The target is a cupin domain-containing protein from Candidatus Kryptonia, possibly one domain of a longer chain. Its binding site spans strands bearing aromatic side chains and the loops beside them.

Target sequence: MKLTRWDKSYKPDVEELKNILRSEGMTPYIWMDEPGTYYGNHSHAFDEVRWVVSGKMRYGVNNEEFVLGPGDRLDLPAGTIHWARVEGDEPVVYLCASK

The starting design is a 92-residue minibinder: QSLTEEEKKKLVEILKERFKKYPEVFKNFGGRFKKKVFAGFNPEEMKKIKEKLSKLSNEELYEIAKEAVGDDKEKPHIAAHILEALAYGKVQ

Predicted starting complex, target first:
Amino acid sequence: MKLTRWDKSYKPDVEELKNILRSEGMTPYIWMDEPGTYYGNHSHAFDEVRWVVSGKMRYGVNNEEFVLGPGDRLDLPAGTIHWARVEGDEPVVYLCASK
Amino acid sequence: QSLTEEEKKKLVEILKERFKKYPEVFKNFGGRFKKKVFAGFNPEEMKKIKEKLSKLSNEELYEIAKEAVGDDKEKPHIAAHILEALAYGKVQ
């Protein structure tokens, strides 16, 4: 897996992030999860990208936990077991893409 | 592991009908419409569908989603995401 932290001085822009994912050969879609949303341990048969636009999402991967905030990107190879939960009391909005 | 082929076919037909009725889930903000896909089911019907989905592997969930909504770009991924949220997610 690869975790890329946001290193810009400005807030992430949805259209900018979509264009980056498209330039990498993916077709992104936007998703929102409300506070309290939790996805128990699972994996996918495809490589996936999750890129947070606003709010926060907590992930558990390989017995490690970390929080994605605005601009943080997670690349998960196919077969990577993970769980995810909305962090805090605000919705999380993120881009989803698969390779 | 645990649904028969007949049970899977019945589930696909239900999902085809539901996703056809609510095509807006594919347009703008897919996740926000996930509850609407199952609107009109009574609590017992919802419990049965959740139980069936929970028995499926992630690969089976994706294949069922793809059969129900087609293989057009992001559609099967969006549908699978909705099913995952129902199967092992908690929605408030």
């Amino acid at each position: 897996m690869k975790l890329t932290r946001w290193d810009k001085s400005y807030k992430p822009d949805v259209e900018e992030l979509k264009n980056i994912l498209r330039s990498e050969g993916m077709t992104p879609y936007i998703w929102m999860d409300e506070p309290g949303t939790y996805y128990g341990n699972h994996s996918h048969a495809f490589d996936e990208v999750r890129w947070v636009v606003s709010g926060k999402m907590r992930y558990g991967v390989n017995n490690e936990e970390f929080v994605l905030g605005p601009g943080d990107r997670l690349d998960l190879p196919a077969g990577t077991i993970h769980w995810a939960r909305v962090e805090g009391d605000e919705p999380v909005v993120y881009l989803c893409a698969s390779k | 592991q645990s649904l028969t082929e007949e049970e899977k076919k019945k589930l696909v037909e239900i999902l085809k009908e539901r996703f056809k009725k609510y095509p807006e889930v594919f347009k703008n903000f897919g996740g926000r419409f996930k509850k609407k896909v199952f609107a009109g089911f009574n609590p017992e019907e919802m419990k049965k569908i959740k139980e069936k989905l929970s028995k499926l592997s992630n690969e089976e969930l994706y294949e069922i989603a793809k059969e129900a909504v087609g293989d057009d770009k992001e559609k099967p991924h969006i549908a699978a995401h909705i099913l995952e949220a129902l199967a092992y997610g908690k929605v408030q």

All structures and changes in binding described here are computed, not measured. Each step mutates the parent, the best design so far, and is compared with it.

The binder's Asn58, in helix 4, rests on target Ser43 and hydrogen-bonds to its backbone. Does Asn58 to Asp give the target a stronger partner? Yes, a stronger one is predicted, and it becomes the parent. Asp58 hydrogen-bonds to Ser43 and also packs against target His44 and Ala45. A carboxylate probably suits this polar, histidine-rich loop.

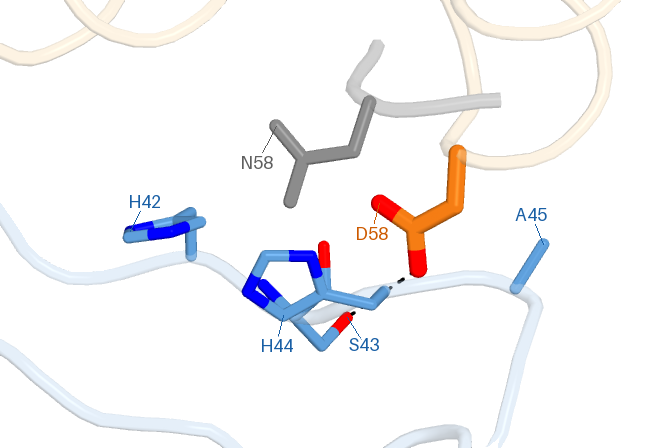
Asn58 to Asp beside target Ser43, His44 and Ala45, with the old side chain gray, the new one orange and target residues blue. Each close-up shows one of several predicted models, with close polar atoms joined by dashes; the description keeps to bonds found in a majority of the models.

Is it harmful or helpful to combine Tyr62 to Asn, Glu84 to Leu, Ala85 to Ser and Tyr88 to Asn? The original residues meet target Phe46, His44, Tyr39 and Gly40/His42, respectively. Harmful, the model suggests. Leu84 finds target Tyr39 and His42 but loses the hydrogen bond to His44, and both asparagines only graze the target. Lost aromatic packing may contribute, though no mutation is isolated.

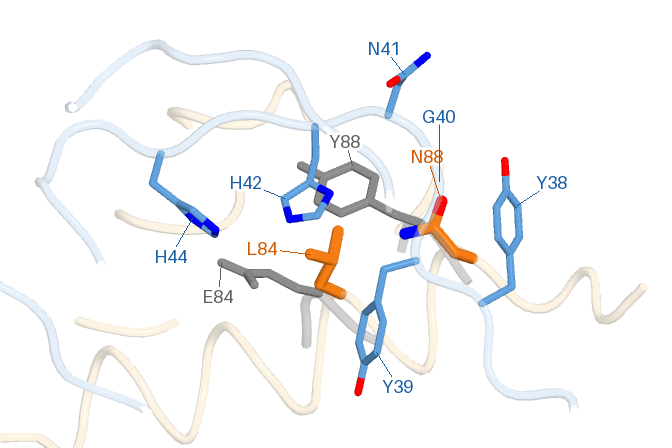
Tyr88 to Asn and Glu84 to Leu near target Tyr39, Gly40, His42 and His44.

The binder's loop residue Gly30 brushes target Ile30 and Trp31. With Gly30 to Ile, would the binder hold on more firmly? No, less firmly, by prediction. The isoleucine finds no lasting contact, and binder His81 loses its hold on target Tyr39. The loop may need glycine's backbone freedom.

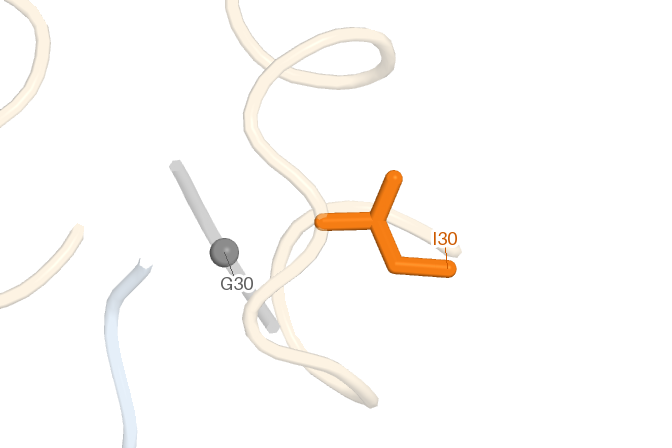
Gly30 to Ile, with the old binder laid onto the new pose and no target residue close enough to draw.

Would Phe29 to Trp, Glu74 to Asp, Ile82 to Glu and Gly89 to Ala together be expected to raise or lower binding? In the parent, Phe29 lies against target Ile30, Met32 and Val93, Glu74 against Tyr29 and Ile82 against Trp31, while Gly89 skims Tyr38 through Gly40. They are predicted to lower it sharply. No reliable bound arrangement emerges. Putting a charge in place of the isoleucine against Trp31 is one plausible cause.

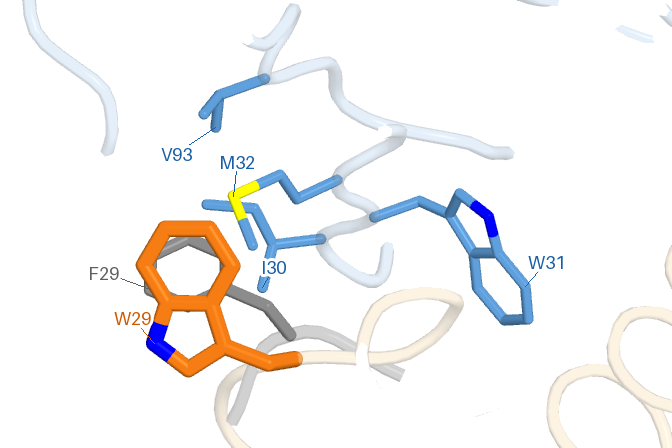
Phe29 to Trp beside target Ile30, Trp31, Met32 and Val93.

The binder's Glu84, in helix 5, hydrogen-bonds to target His44. Does Glu84 to Lys make a stronger partner? No, a weaker one is expected. Lysine still touches His44 but forms no hydrogen bond, and binder Asp58 loses its bond to target Ser43. This histidine seems to prefer a hydrogen-bond acceptor to a positive charge.

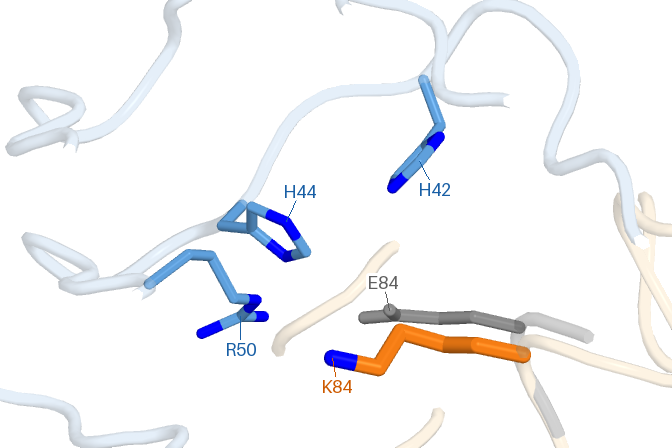
Glu84 to Lys near target His42, His44 and Arg50.

Do Gly30 to Tyr, Lys34 to Gln, Glu74 to Gln and Ala85 to Ile together harm or help? Gly30 has little contact, Lys34 forms a salt bridge with target Asp33, and Glu74 and Ala85 touch target Tyr29 and Tyr39. They harm predicted binding. The new residues at 30, 74 and 85 all add packing, but the salt bridge disappears and binder Phe29 leaves target Met32 and Val93. Those losses may outweigh the gains.

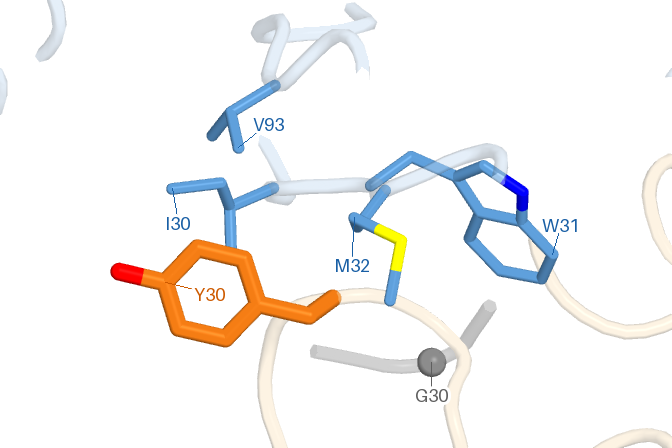
Gly30 to Tyr near target Ile30, Met32 and Val93, with the old binder laid onto the new pose.

Would the binder grip more firmly with His77 to Phe, His81 to Phe, Ala85 to Ser and Tyr88 to Ser? His77 meets target Phe46 and Ser98, and His81 sits among Tyr29, Trp31, Tyr39 and Tyr94. Ala85 touches Tyr39, and Tyr88 holds Gly40 and His42. No, its modelled grip is about as firm as before, so the parent stays. The phenylalanines keep much of the packing without the histidines' hydrogen bonds, and Ser88 makes little contact. A new hydrogen bond from binder Lys34 to target Tyr39 may help compensate.

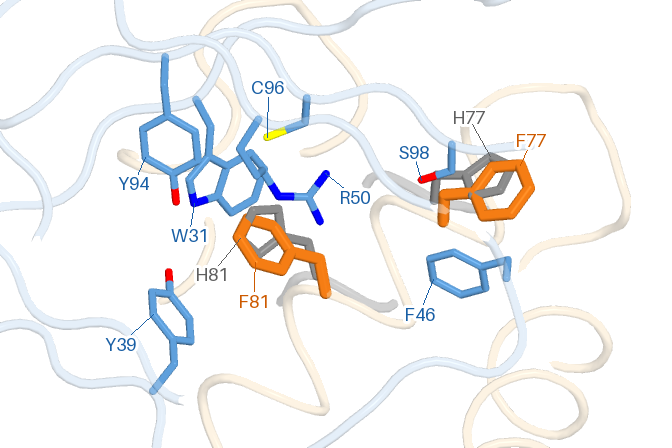
His81 to Phe and His77 to Phe among target Trp31, Tyr39, Phe46, Tyr94 and Ser98.

Are Asn28 to Val, Phe29 to His, Glu59 to Phe and His81 to Asn together predicted to raise or lower binding? Asn28 and Glu59 only brush target Ile30 and Ala45, whereas Phe29 and His81 occupy the target's hydrophobic patch and aromatic cluster. Lower it greatly, in all likelihood. The model cannot place this binder with confidence. Losing the ring at 81 could matter, but the other mutations cloud the cause.

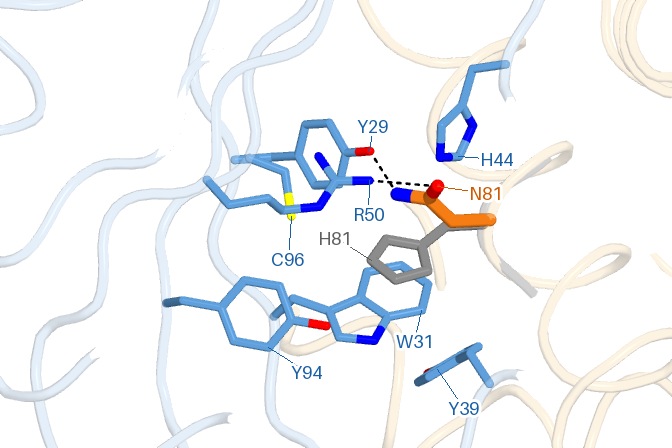
His81 to Asn among target Tyr29, Trp31, Tyr39 and Tyr94.

The binder's Asp58 hydrogen-bonds to target Ser43 and touches His44 and Ala45. Does Asp58 to Glu offer a stronger partner? No, an equivalent one is predicted, and Asp stays. Glutamate packs against Ser43 and His44 without the hydrogen bond, suggesting that the charge matters more than that particular bond.

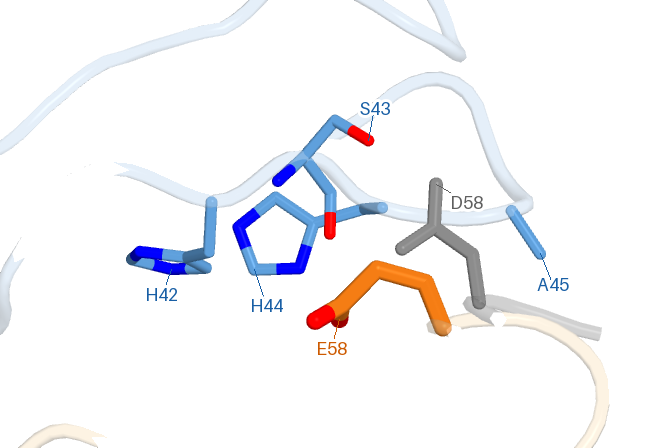
Asp58 to Glu beside target Ser43, His44 and Ala45.

Is Gly30 to Met harmful or helpful, where the binder's loop passes lightly over target Ile30 and Trp31? Harmful, according to the calculation. Methionine reaches Trp31, but binder Arg32 loses target Met32. Even a flexible side chain appears to disturb this loop.

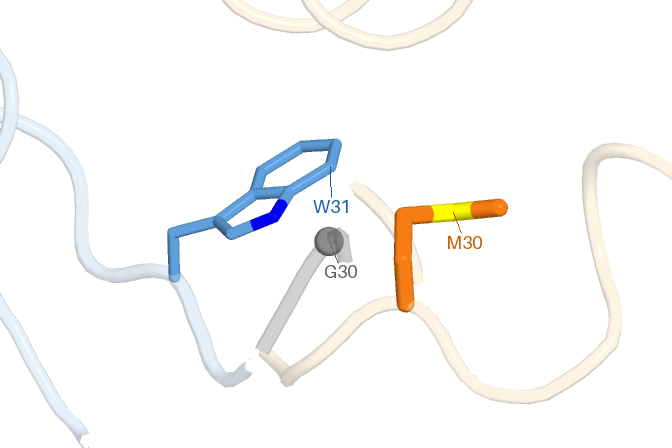
Gly30 to Met beside target Trp31.

Would Asp58 to Leu, replacing the acid against target Ser43 through Ala45, give a firmer hold? No, the predicted hold is far looser. Leucine touches Ser43 and His44 but cannot hydrogen-bond through its side chain, and binder His81 loses target Tyr39. Similar in size to aspartate, it probably brings the wrong chemistry to this polar loop.

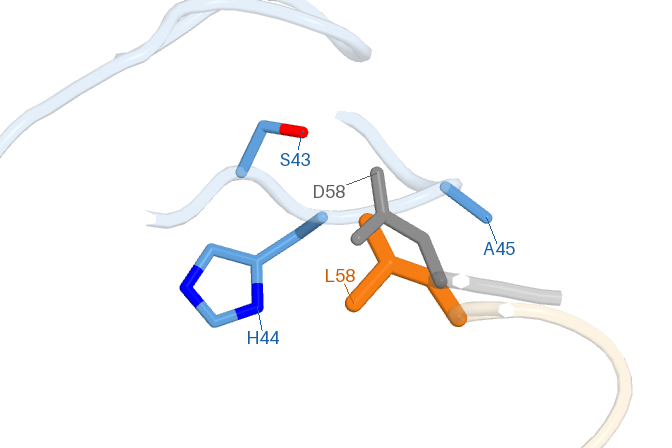
Asp58 to Leu beside target Ser43, His44 and Ala45.

The binder's Ala85, in helix 5, rests against target Tyr39. Would Ala85 to Glu be expected to raise or lower binding? Raise it, most likely, and this design becomes the parent. Glutamate packs against both Thr37 and Tyr39, while binder Lys34 gains contact with target Trp31 and a hydrogen bond to the Met32 backbone. These gains seem to outweigh placing a negative charge near target Asp33.

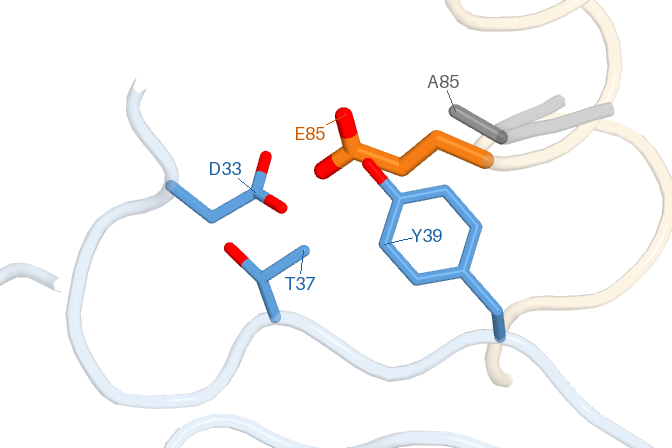
Ala85 to Glu near target Asp33, Thr37 and Tyr39.

The binder's His77, also in helix 5, lies against target Phe46 and Ser98. Does His77 to Arg make a stronger partner? No, a weaker one, as modelled. Arginine keeps both contacts and hydrogen-bonds to Ser98, but binder Phe29 loses its packing and Lys34 its backbone hydrogen bond at target Met32. The cost may lie in that distant shift.

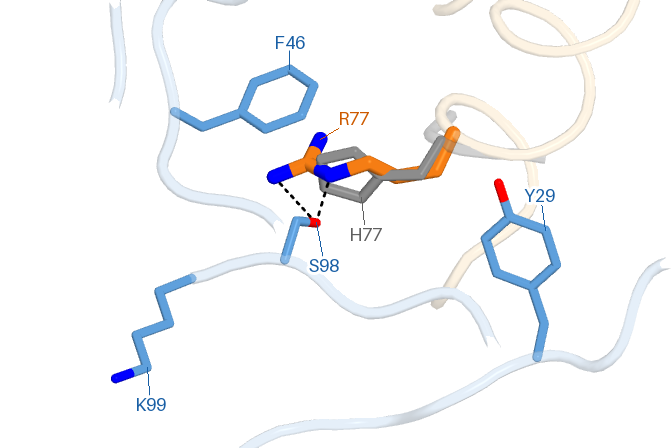
His77 to Arg near target Tyr29, Phe46 and Ser98.

Is Tyr88 to Arg harmful or helpful? This helix 5 tyrosine covers target Tyr39, Gly40 and His42, and its backbone hydrogen-bonds to that of Gly40. Very harmful, the model indicates. Arginine makes no persistent contact, and binder Lys34 and Asp58 lose hydrogen bonds. Since serine was tolerated here alongside other mutations, arginine's length or charge may matter beyond the missing ring.

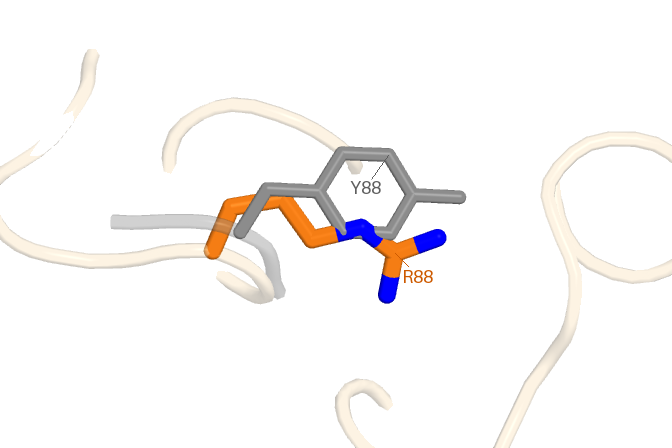
Tyr88 to Arg, with the old binder laid onto the new pose and no target residue near enough to show.

Would the binder hold more firmly with Phe29 to Ile, Tyr62 to Glu, Glu74 to Gln and Glu84 to Phe? Phe29 covers target Ile30, Met32 and Val93, Tyr62 meets Phe46, Glu74 skims Thr27 and Tyr29, and Glu84 bonds to His44. No, much less firmly, by prediction. All the replacements touch the target, and Glu62 takes up a hydrogen bond to His44 as position 84 loses its own. The contacts do not explain so large a drop.

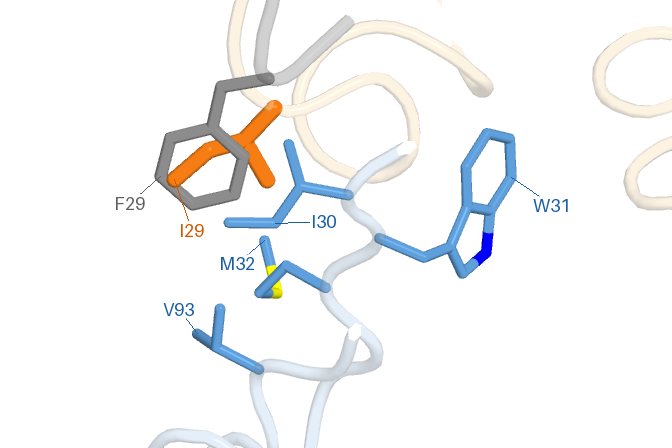
Phe29 to Ile beside target Ile30, Trp31, Met32 and Val93.

The binder's Gly31, another loop residue, grazes target Ile30 and Trp31. Is Gly31 to Val predicted to raise or lower binding? Lower it, most likely. Valine packs against Trp31, but binder Phe29 loses target Met32, and Asp58 shifts its contacts. A branched side chain may restrict the loop's shape.

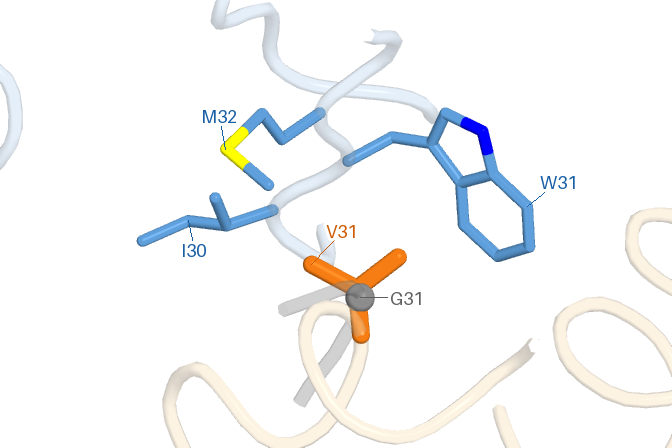
Gly31 to Val near target Ile30, Trp31 and Met32.

Does His77 to Tyr, enlarging the ring against target Phe46 and Ser98, produce a stronger partner? No, a weaker one is predicted. Tyrosine keeps both contacts, yet binder Lys34 loses its hold on target Trp31 and Met32. As with arginine, a larger residue may nudge the binder out of position elsewhere.

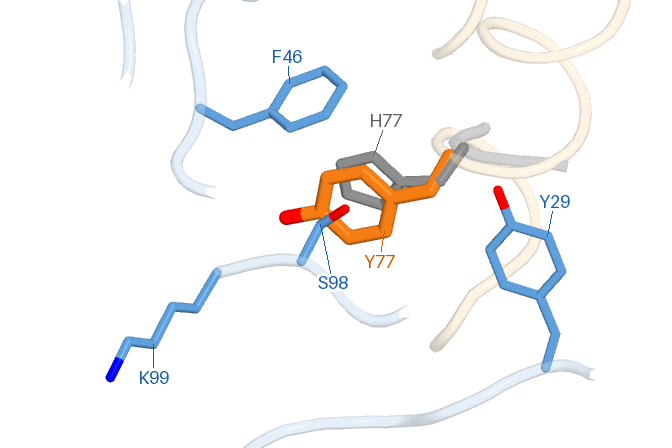
His77 to Tyr near target Tyr29, Phe46 and Ser98.

Is the combination of Lys10 to Glu, Phe29 to Thr, His77 to Arg and Val91 to Arg harmful or helpful? Lys10 in helix 1 and Val91 in the tail have no lasting target contact. Phe29 covers target Ile30, Met32 and Val93, and His77 meets Phe46 and Ser98. Helpful, the model suggests, and all four are kept. Arg91 packs against target Gly40 and makes backbone hydrogen bonds involving Tyr38 and Asn41, while Arg77 bonds to Ser98. Thr29 hardly touches the target and Glu10 stays clear, but binder Gly30 now pairs with the backbone of target Met32. The anchored tail and backbone pairing may explain the gain. No mutation can claim it individually, and Arg77 alone was unfavorable.

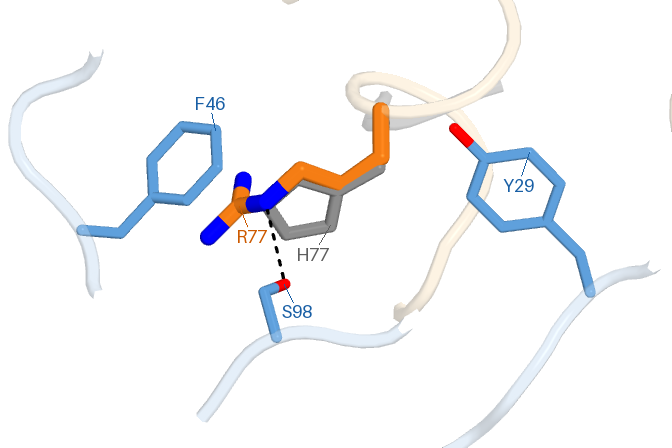
His77 to Arg near target Tyr29, Phe46 and Ser98.

This is the best design overall, with a confidently modelled interface and far better predicted binding than the start. It carries Lys10 to Glu, Phe29 to Thr, Asn58 to Asp, His77 to Arg, Ala85 to Glu and Val91 to Arg.

Final sequence: QSLTEEEKKELVEILKERFKKYPEVFKNTGGRFKKKVFAGFNPEEMKKIKEKLSKLSDEELYEIAKEAVGDDKEKPRIAAHILEELAYGKRQ

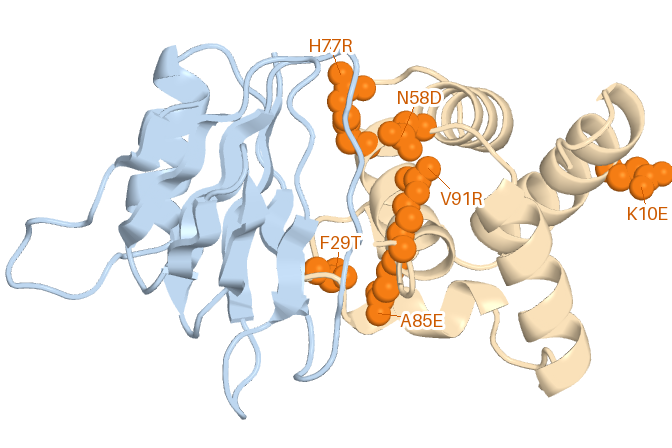
The whole final complex, with the target pale blue, the binder pale orange and side chains that differ from the start as orange spheres.

For this target, the predictions favor a helix laid across its aromatic Tyr29, Trp31, Tyr39 and Tyr94. The binder supplies hydrophobic Ile78 and Ile82, plus a ring at 81, where histidine also makes hydrogen bonds. Along the target's loop from Thr37 to Phe46, the predictions favor acids at binder positions 58, 84 and 85 and tyrosines at 62 and 88, though Tyr62 was never changed alone. At the edges, binder Lys34 pairs with target Asp33, and Gly30 and Gly31 seem to let the binder's backbone approach the target's strand. Thr29, Arg77 and Arg91 are supported only together and with Glu10.

The predictions argue against bulky replacements for those glycines, leucine at 58, positive charge at 84 or 88, and arginine or tyrosine at 77 as a lone change. They also warn against a new local contact that comes at the expense of established ones elsewhere.